User: Which surface of the DUF952 domain-containing protein does this minibinder cover?

Target: MGGAGGSVFRWSISVNVIYHLVHADYWRDLDPTAPYLPADFESDGFTHCTRGLDLLIQVANTYYRDVDGEFLLLEIVESLVSAEVKYEDGFPHIYGPLNRDAIVAIHKMPRHADGCFEAPVNPIKTSSPLVAAG

Starting binder: MDLDKMSLQELAQEFLKVAKNFHLKTVKKLTGQQREDYKDIVVSFYNNVKAWEEGEMDDPELLAAIIRDQINTLLERKKEILQ

Predicted starting complex, target first:
Amino acid sequence: MGGAGGSVFRWSISVNVIYHLVHADYWRDLDPTAPYLPADFESDGFTHCTRGLDLLIQVANTYYRDVDGEFLLLEIVESLVSAEVKYEDGFPHIYGPLNRDAIVAIHKMPRHADGCFEAPVNPIKTSSPLVAAG
Amino acid sequence: MDLDKMSLQELAQEFLKVAKNFHLKTVKKLTGQQREDYKDIVVSFYNNVKAWEEGEMDDPELLAAIIRDQINTLLERKKEILQ
């Protein structure tokens, strides 16, 4: 008699998600009807993303720990991005404006008093979907 | 394509294909309300898939039915907008 195997096998449905970090003040001031471009797009030529939340948090702590203010995590379904996505050194880069319909969730990034970033608690459960709340 | 014969994984991939095509074909023709309605469908799809993956949604036949309906809705709206 098979012992422990009563659970229904549950598969990942192969929806690839990439993550982007943006300062909340910058995001708030953007036109919510226009495709998204990060502040440094003109100089970089692409939008920086990570595949994997752990890597995004590492980027946040490496480059943004000392930057004051609130940051937002954009959850992006890669296959819905209309611009070209290139993987360079293991990082997905979006070469062109990001269509907002590819952004499926937006989360506030928790921070410690020393500025260190943590993972958001359960990204699905945060409110404030893609439409900017006033 | 026969949506009734697709697995849950196939339906999810079909939705993403249909949604991307909807965006590409209609981006310059949507009203503000139509754009918001489309985004609501995409977010609903994603939240349902995430709930399934995390074990909060436990009915794969219901999820499949929801995704089939979302695909058909986008296809119908694309036809209406492009007419």

Expert: Its first two helices cover the target's Arg10 to Val15 loop, a hydrophobic patch around Val77 and Leu80, and the acidic Glu75 and Asp101. All structures and outcomes here are predictions, with no binding measurements behind them. Each variant is built on and compared with the reference, the best design so far.

User: What do W52F and D69G do together?

Expert: Binder Trp52 lies against target Arg10 and Ile13 and hydrogen-bonds to the Trp11 backbone, while binder Asp69 has no stable contact. The pair is predicted to be harmless, but only improvements are kept. Phenylalanine loses the Trp11 bond yet preserves the packing, so an aromatic ring may suffice.

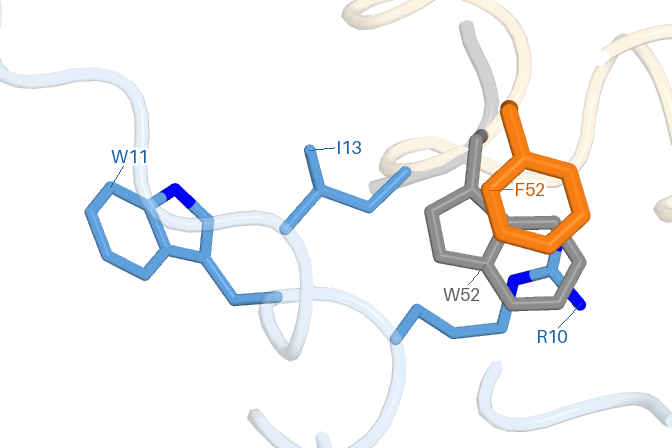
W52F, with the old side chain gray, the new one orange, and target Arg10, Trp11 and Ile13 blue. Here and below, any dashes link polar atoms that lie close in one sampled model; the text goes by what most predictions agree on, which may be fewer bonds.

User: And L8W?

Expert: Binder Leu8 grazes target Ile13. This swap is predicted to be harmful. Tryptophan brushes target Ser14 instead, and binder Trp52 and Glu53 lose contacts with that loop, suggesting the bulk disturbs its fit.

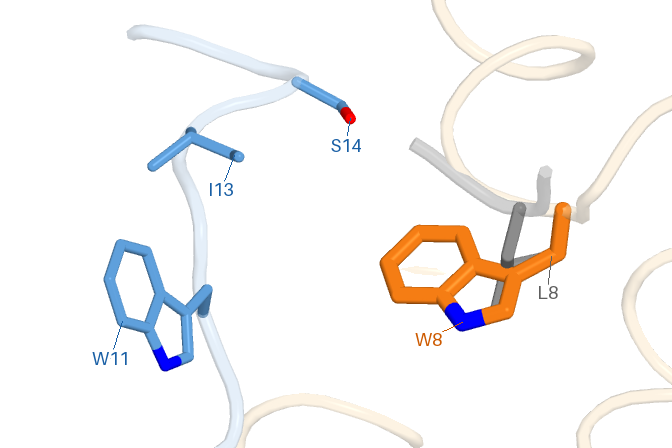
L8W beside target Trp11, Ile13 and Ser14.

User: What about L16W?

Expert: Binder Leu16, in helix 1, rests against target Val15 and Leu80. Tryptophan is predicted to be very harmful. The binder cannot be reliably placed, though crowding is a plausible cause.

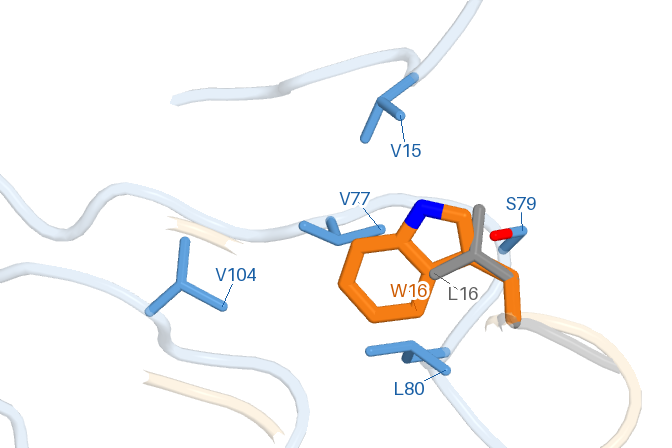
L16W overlaid on the reference pose, near target Val15 and Leu80.

User: V42A with E56S?

Expert: Binder Val42 lightly touches target Leu80, Asp101 and Val104; binder Glu56 has no regular partner. Together they are predicted to be harmful. Alanine no longer reaches Leu80 and may leave a gap, but neither swap is tested alone.

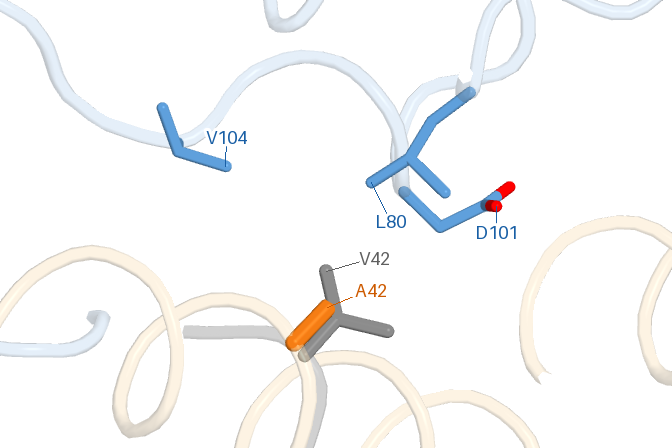
V42A with target Leu80, Asp101 and Val104.

User: How does L16Q fare?

Expert: It replaces the leucine against target Val15 and Leu80, and is predicted to be severely harmful. No dependable arrangement emerges. A polar amide probably suits this greasy patch poorly, so chemistry may matter alongside size.

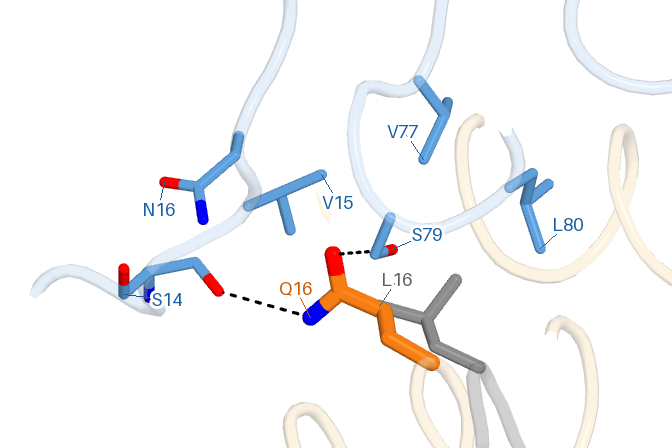
L16Q near target Val15, Val77 and Leu80.

User: A51G plus D58A?

Expert: Binder Ala51 skims target Ile124, and binder Asp58 forms a salt bridge with target Arg10. The variant is predicted to be harmless. Both interactions go, as does binder Lys39's packing against target Asp101, so the bridge appears dispensable.

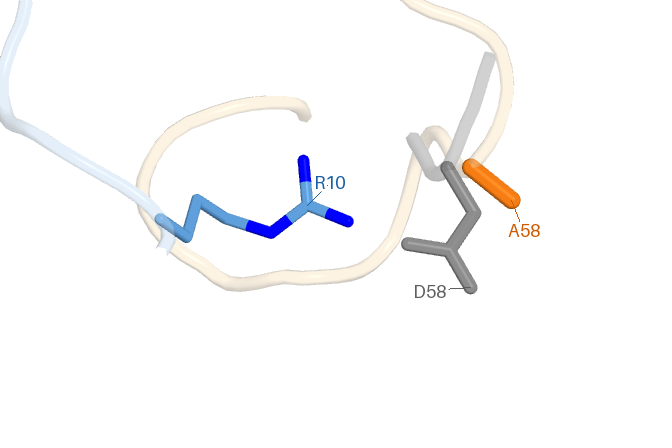
D58A beside target Arg10.

User: What of A19F with M57E?

Expert: Binder Ala19, in helix 1, just reaches target Leu80, and binder Met57's backbone hydrogen-bonds to target Arg10. This combination is predicted to be very harmful, leaving the binder's position uncertain. The ring may not fit, although either swap could be responsible.

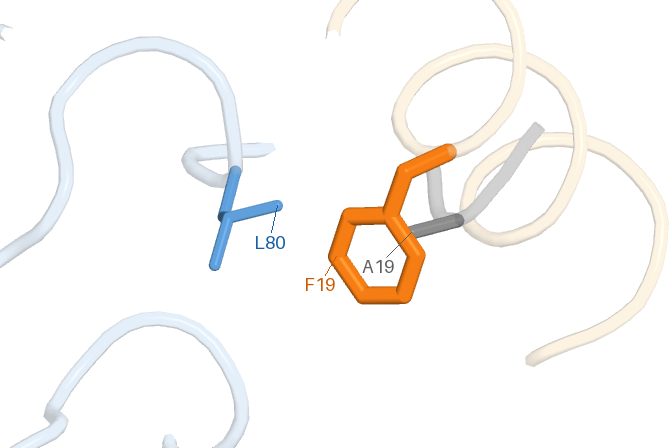
A19F beside target Leu80.

User: And A19M alone?

Expert: Changing only that alanine by target Leu80 is predicted to be very harmful too. There is no trustworthy complex to inspect, but the position seems short of room.

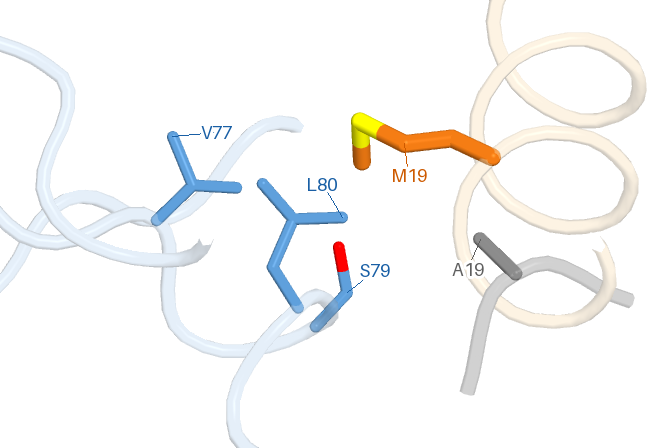
A19M with target Val77, Ser79 and Leu80.

User: What does N47I do?

Expert: Binder Asn47, in helix 2, makes no lasting contact. The swap is predicted to be harmless. Isoleucine brushes target Ser128 and Leu130, while binder Lys50 loses its salt bridge to target Glu75. These changes may be minor or may cancel.

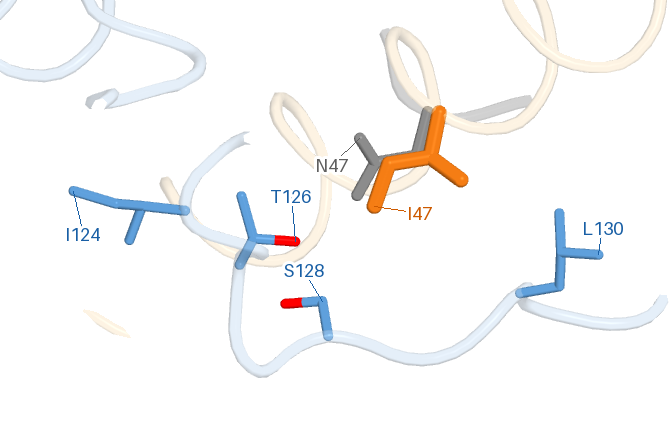
N47I near target Ser128 and Leu130.

User: G32Q with D58T?

Expert: Binder Gly32, in helix 2, has no steady partner, while Asp58, in a binder loop, pairs with target Arg10. The variant is predicted to be helpful and becomes the reference. Gln32 grazes target Thr33, the salt bridge disappears, and binder Glu53 gains packing against target Ile13. Replacing glycine might steady the helix, but the credit cannot be divided.

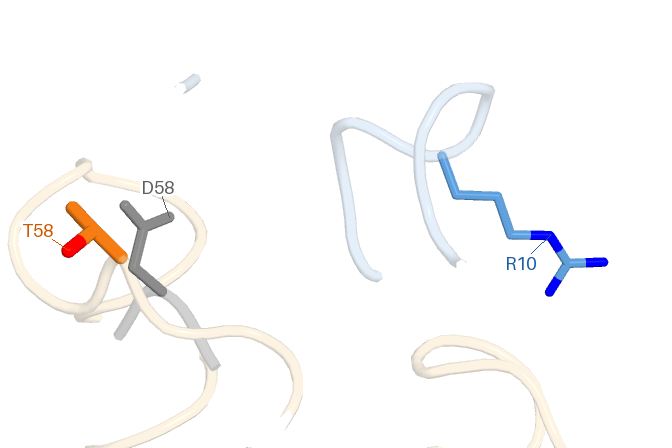
D58T beside target Arg10.

User: How about A19H and E53L?

Expert: Binder Ala19 borders target Leu80; binder Glu53 lies against target Ser12 and Ile13, hydrogen-bonding to the latter's backbone. The pair is predicted to be strongly harmful, with no reliable placement. Crowding at position 19 could explain it, leaving leucine's effect unknown.

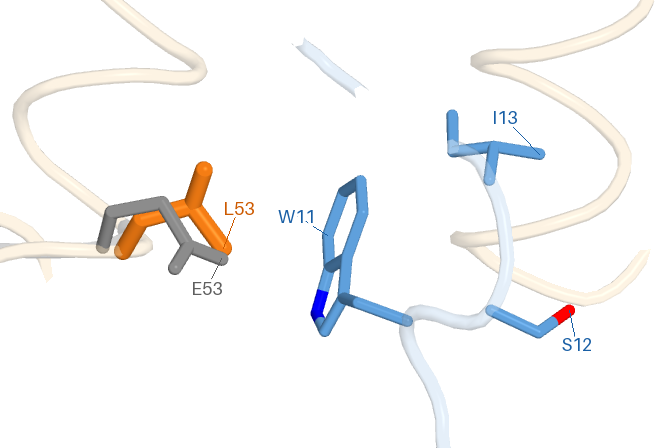
E53L with target Trp11, Ser12 and Ile13.

User: R35S with E56H?

Expert: Binder Arg35 skims target Thr33, and binder Glu56 now brushes target Lys125, Thr126 and Pro129. These swaps are predicted to be harmless. Neither new residue holds a contact, suggesting those glancing touches contribute little.

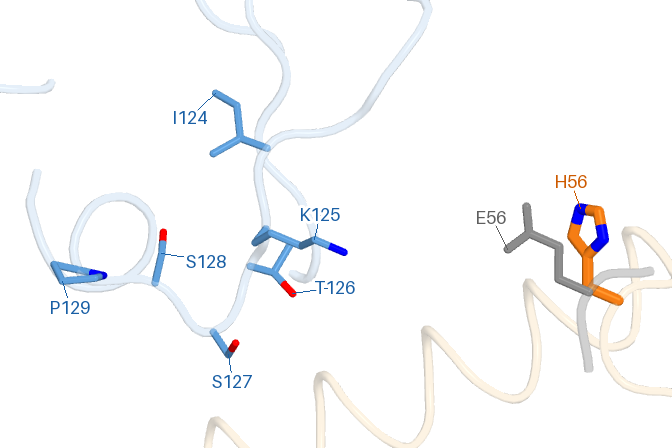
E56H near target Lys125, Thr126 and Pro129.

User: What about A19L?

Expert: In place of the alanine by target Leu80, leucine is predicted to be very harmful. The complex is again uncertain. Even a helix-friendly hydrophobic residue fares badly, which points to size.

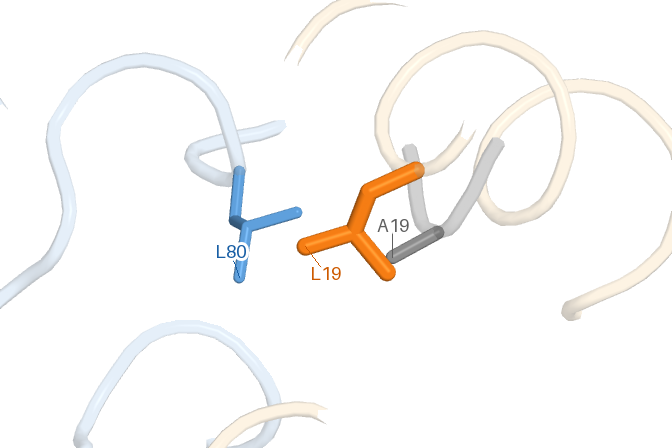
A19L beside target Leu80.

User: L8V together with K20R?

Expert: In this reference, binder Leu8 rests on target Ile13, and binder Lys20 hydrogen-bonds to target Val81's backbone. The variant is predicted to be harmful. Valine still meets Ile13, and arginine adds bonds to the backbone of target Ser79 and Ser82. However, binder Gln9 and Glu53 lose packing against target Ser14 and Ile13, respectively. That may outweigh the added bonds, though neither swap is isolated.

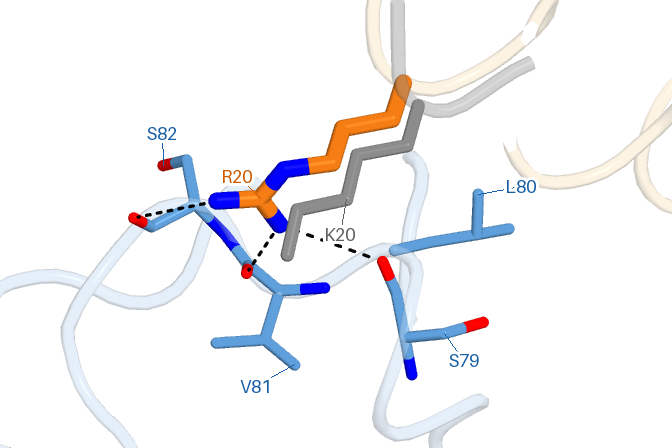
K20R with target Ser79, Val81 and Ser82.

User: And L16Y?

Expert: Trading the leucine on target Val15 and Leu80 for tyrosine is predicted to be severely harmful, and no credible docking results. With tryptophan and glutamine, this suggests the site needs a compact, nonpolar side chain.

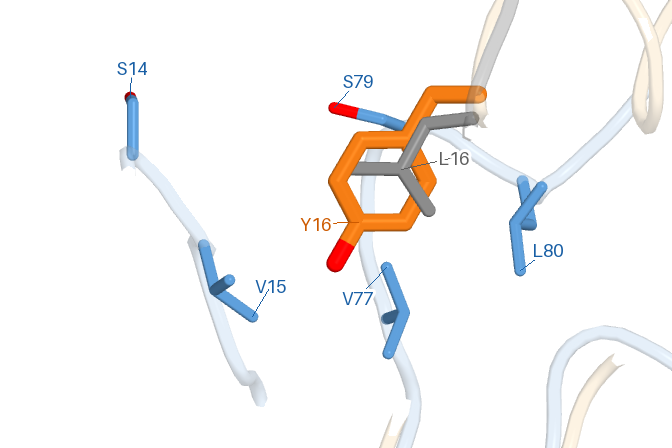
L16Y near target Val15, Val77 and Leu80.

User: What happens with Q9E?

Expert: Binder Gln9 lies against target Ile13 and Ser14 and hydrogen-bonds to Ser14's backbone. Glutamate is predicted to be harmless. It keeps that bond, which may be enough, although its packing fades, as does binder Leu16's against target Val15.

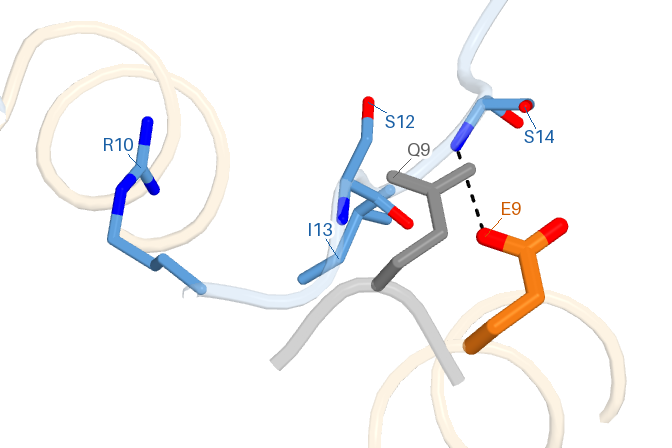
Q9E beside target Ile13 and Ser14.

User: How does L30R do?

Expert: Leu30, in a binder loop, has no persistent target contact. Arginine is predicted to be helpful and joins the reference. It forms a salt bridge with target Asp101, and binder Val42 settles against target Leu80. Asp101 loses its packing with binder His23 and its hydrogen bond with binder Tyr38, but the charge pairing probably more than compensates.

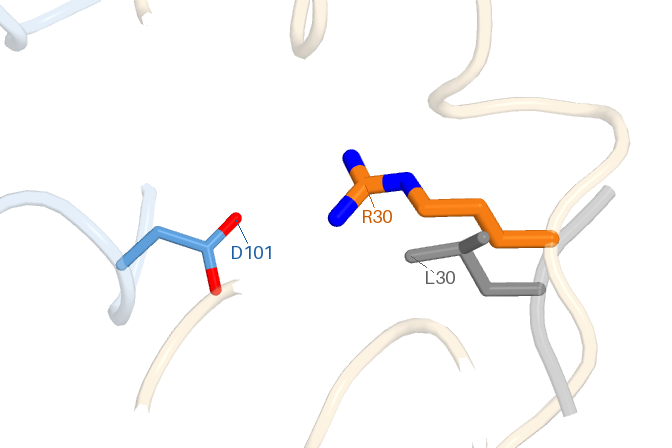
L30R beside target Asp101.

User: And G55A?

Expert: Gly55, in a binder loop, grazes target Arg10. The swap is predicted to be harmless. Alanine loses that touch, which presumably matters little.

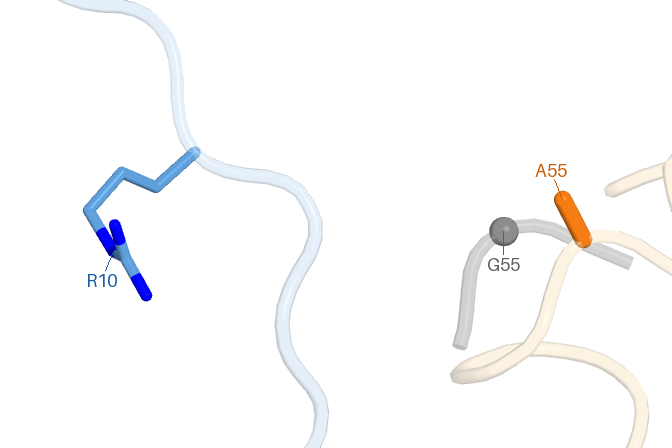
G55A near target Arg10.

User: What about E53N?

Expert: Binder Glu53, in helix 2, packs against target Ser12 and Ile13, hydrogen-bonding to Ser12 and the Ile13 backbone. Asparagine is predicted to be helpful and is kept. The shorter, neutral residue retains only the Ser12 packing and the Ile13 backbone bond, so the contacts do not explain the gain.

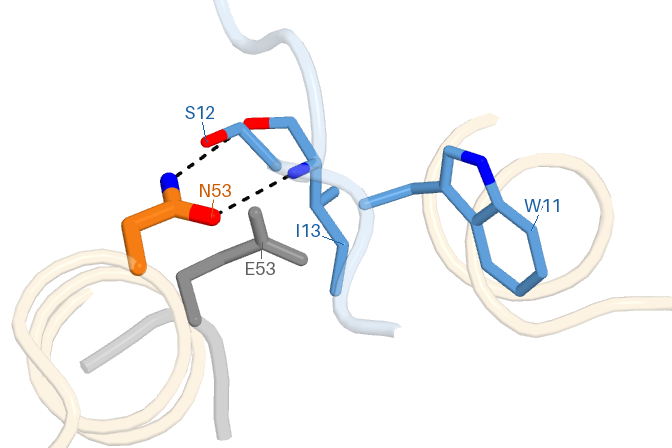
E53N with target Trp11, Ser12 and Ile13.

User: Which design is best overall?

Expert: The one carrying L30R, G32Q, E53N and D58T is predicted to be far better than the start, with a confidently modelled interface.

Its sequence: MDLDKMSLQELAQEFLKVAKNFHLKTVKKRTQQQREDYKDIVVSFYNNVKAWNEGEMTDPELLAAIIRDQINTLLERKKEILQ

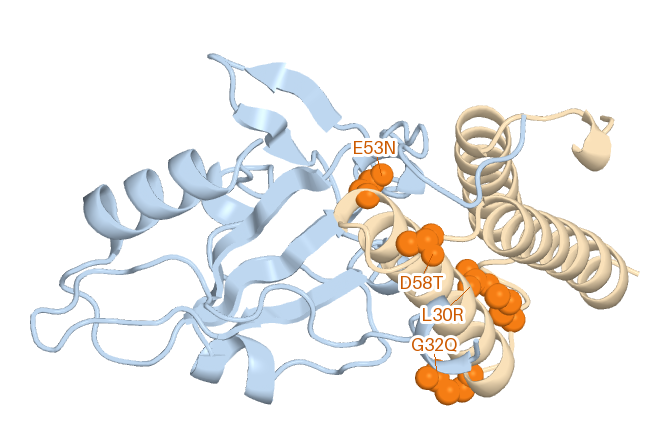
The whole final complex, with the target pale blue, the binder pale orange, and side chains that differ from the start as orange spheres.

User: What does this target want from a binder?

Expert: The predictions favor a close fit around target Leu80, with leucine at binder position 16, a small alanine at 19 and probably valine at 42. Binder Tyr46, never varied, covers target Val17, Val77 and Val104 and hydrogen-bonds to Glu75.

Along the target's Arg10 to Ser14 stretch, they favor an aromatic ring at binder position 52, asparagine at 53, and a side chain at 9 that can hydrogen-bond to the backbone. A positive charge at binder position 30 suits target Asp101, whereas the salt bridge to target Arg10 appears optional.

They disfavor larger residues at binder position 19, aromatic or polar ones at 16, and tryptophan at 8.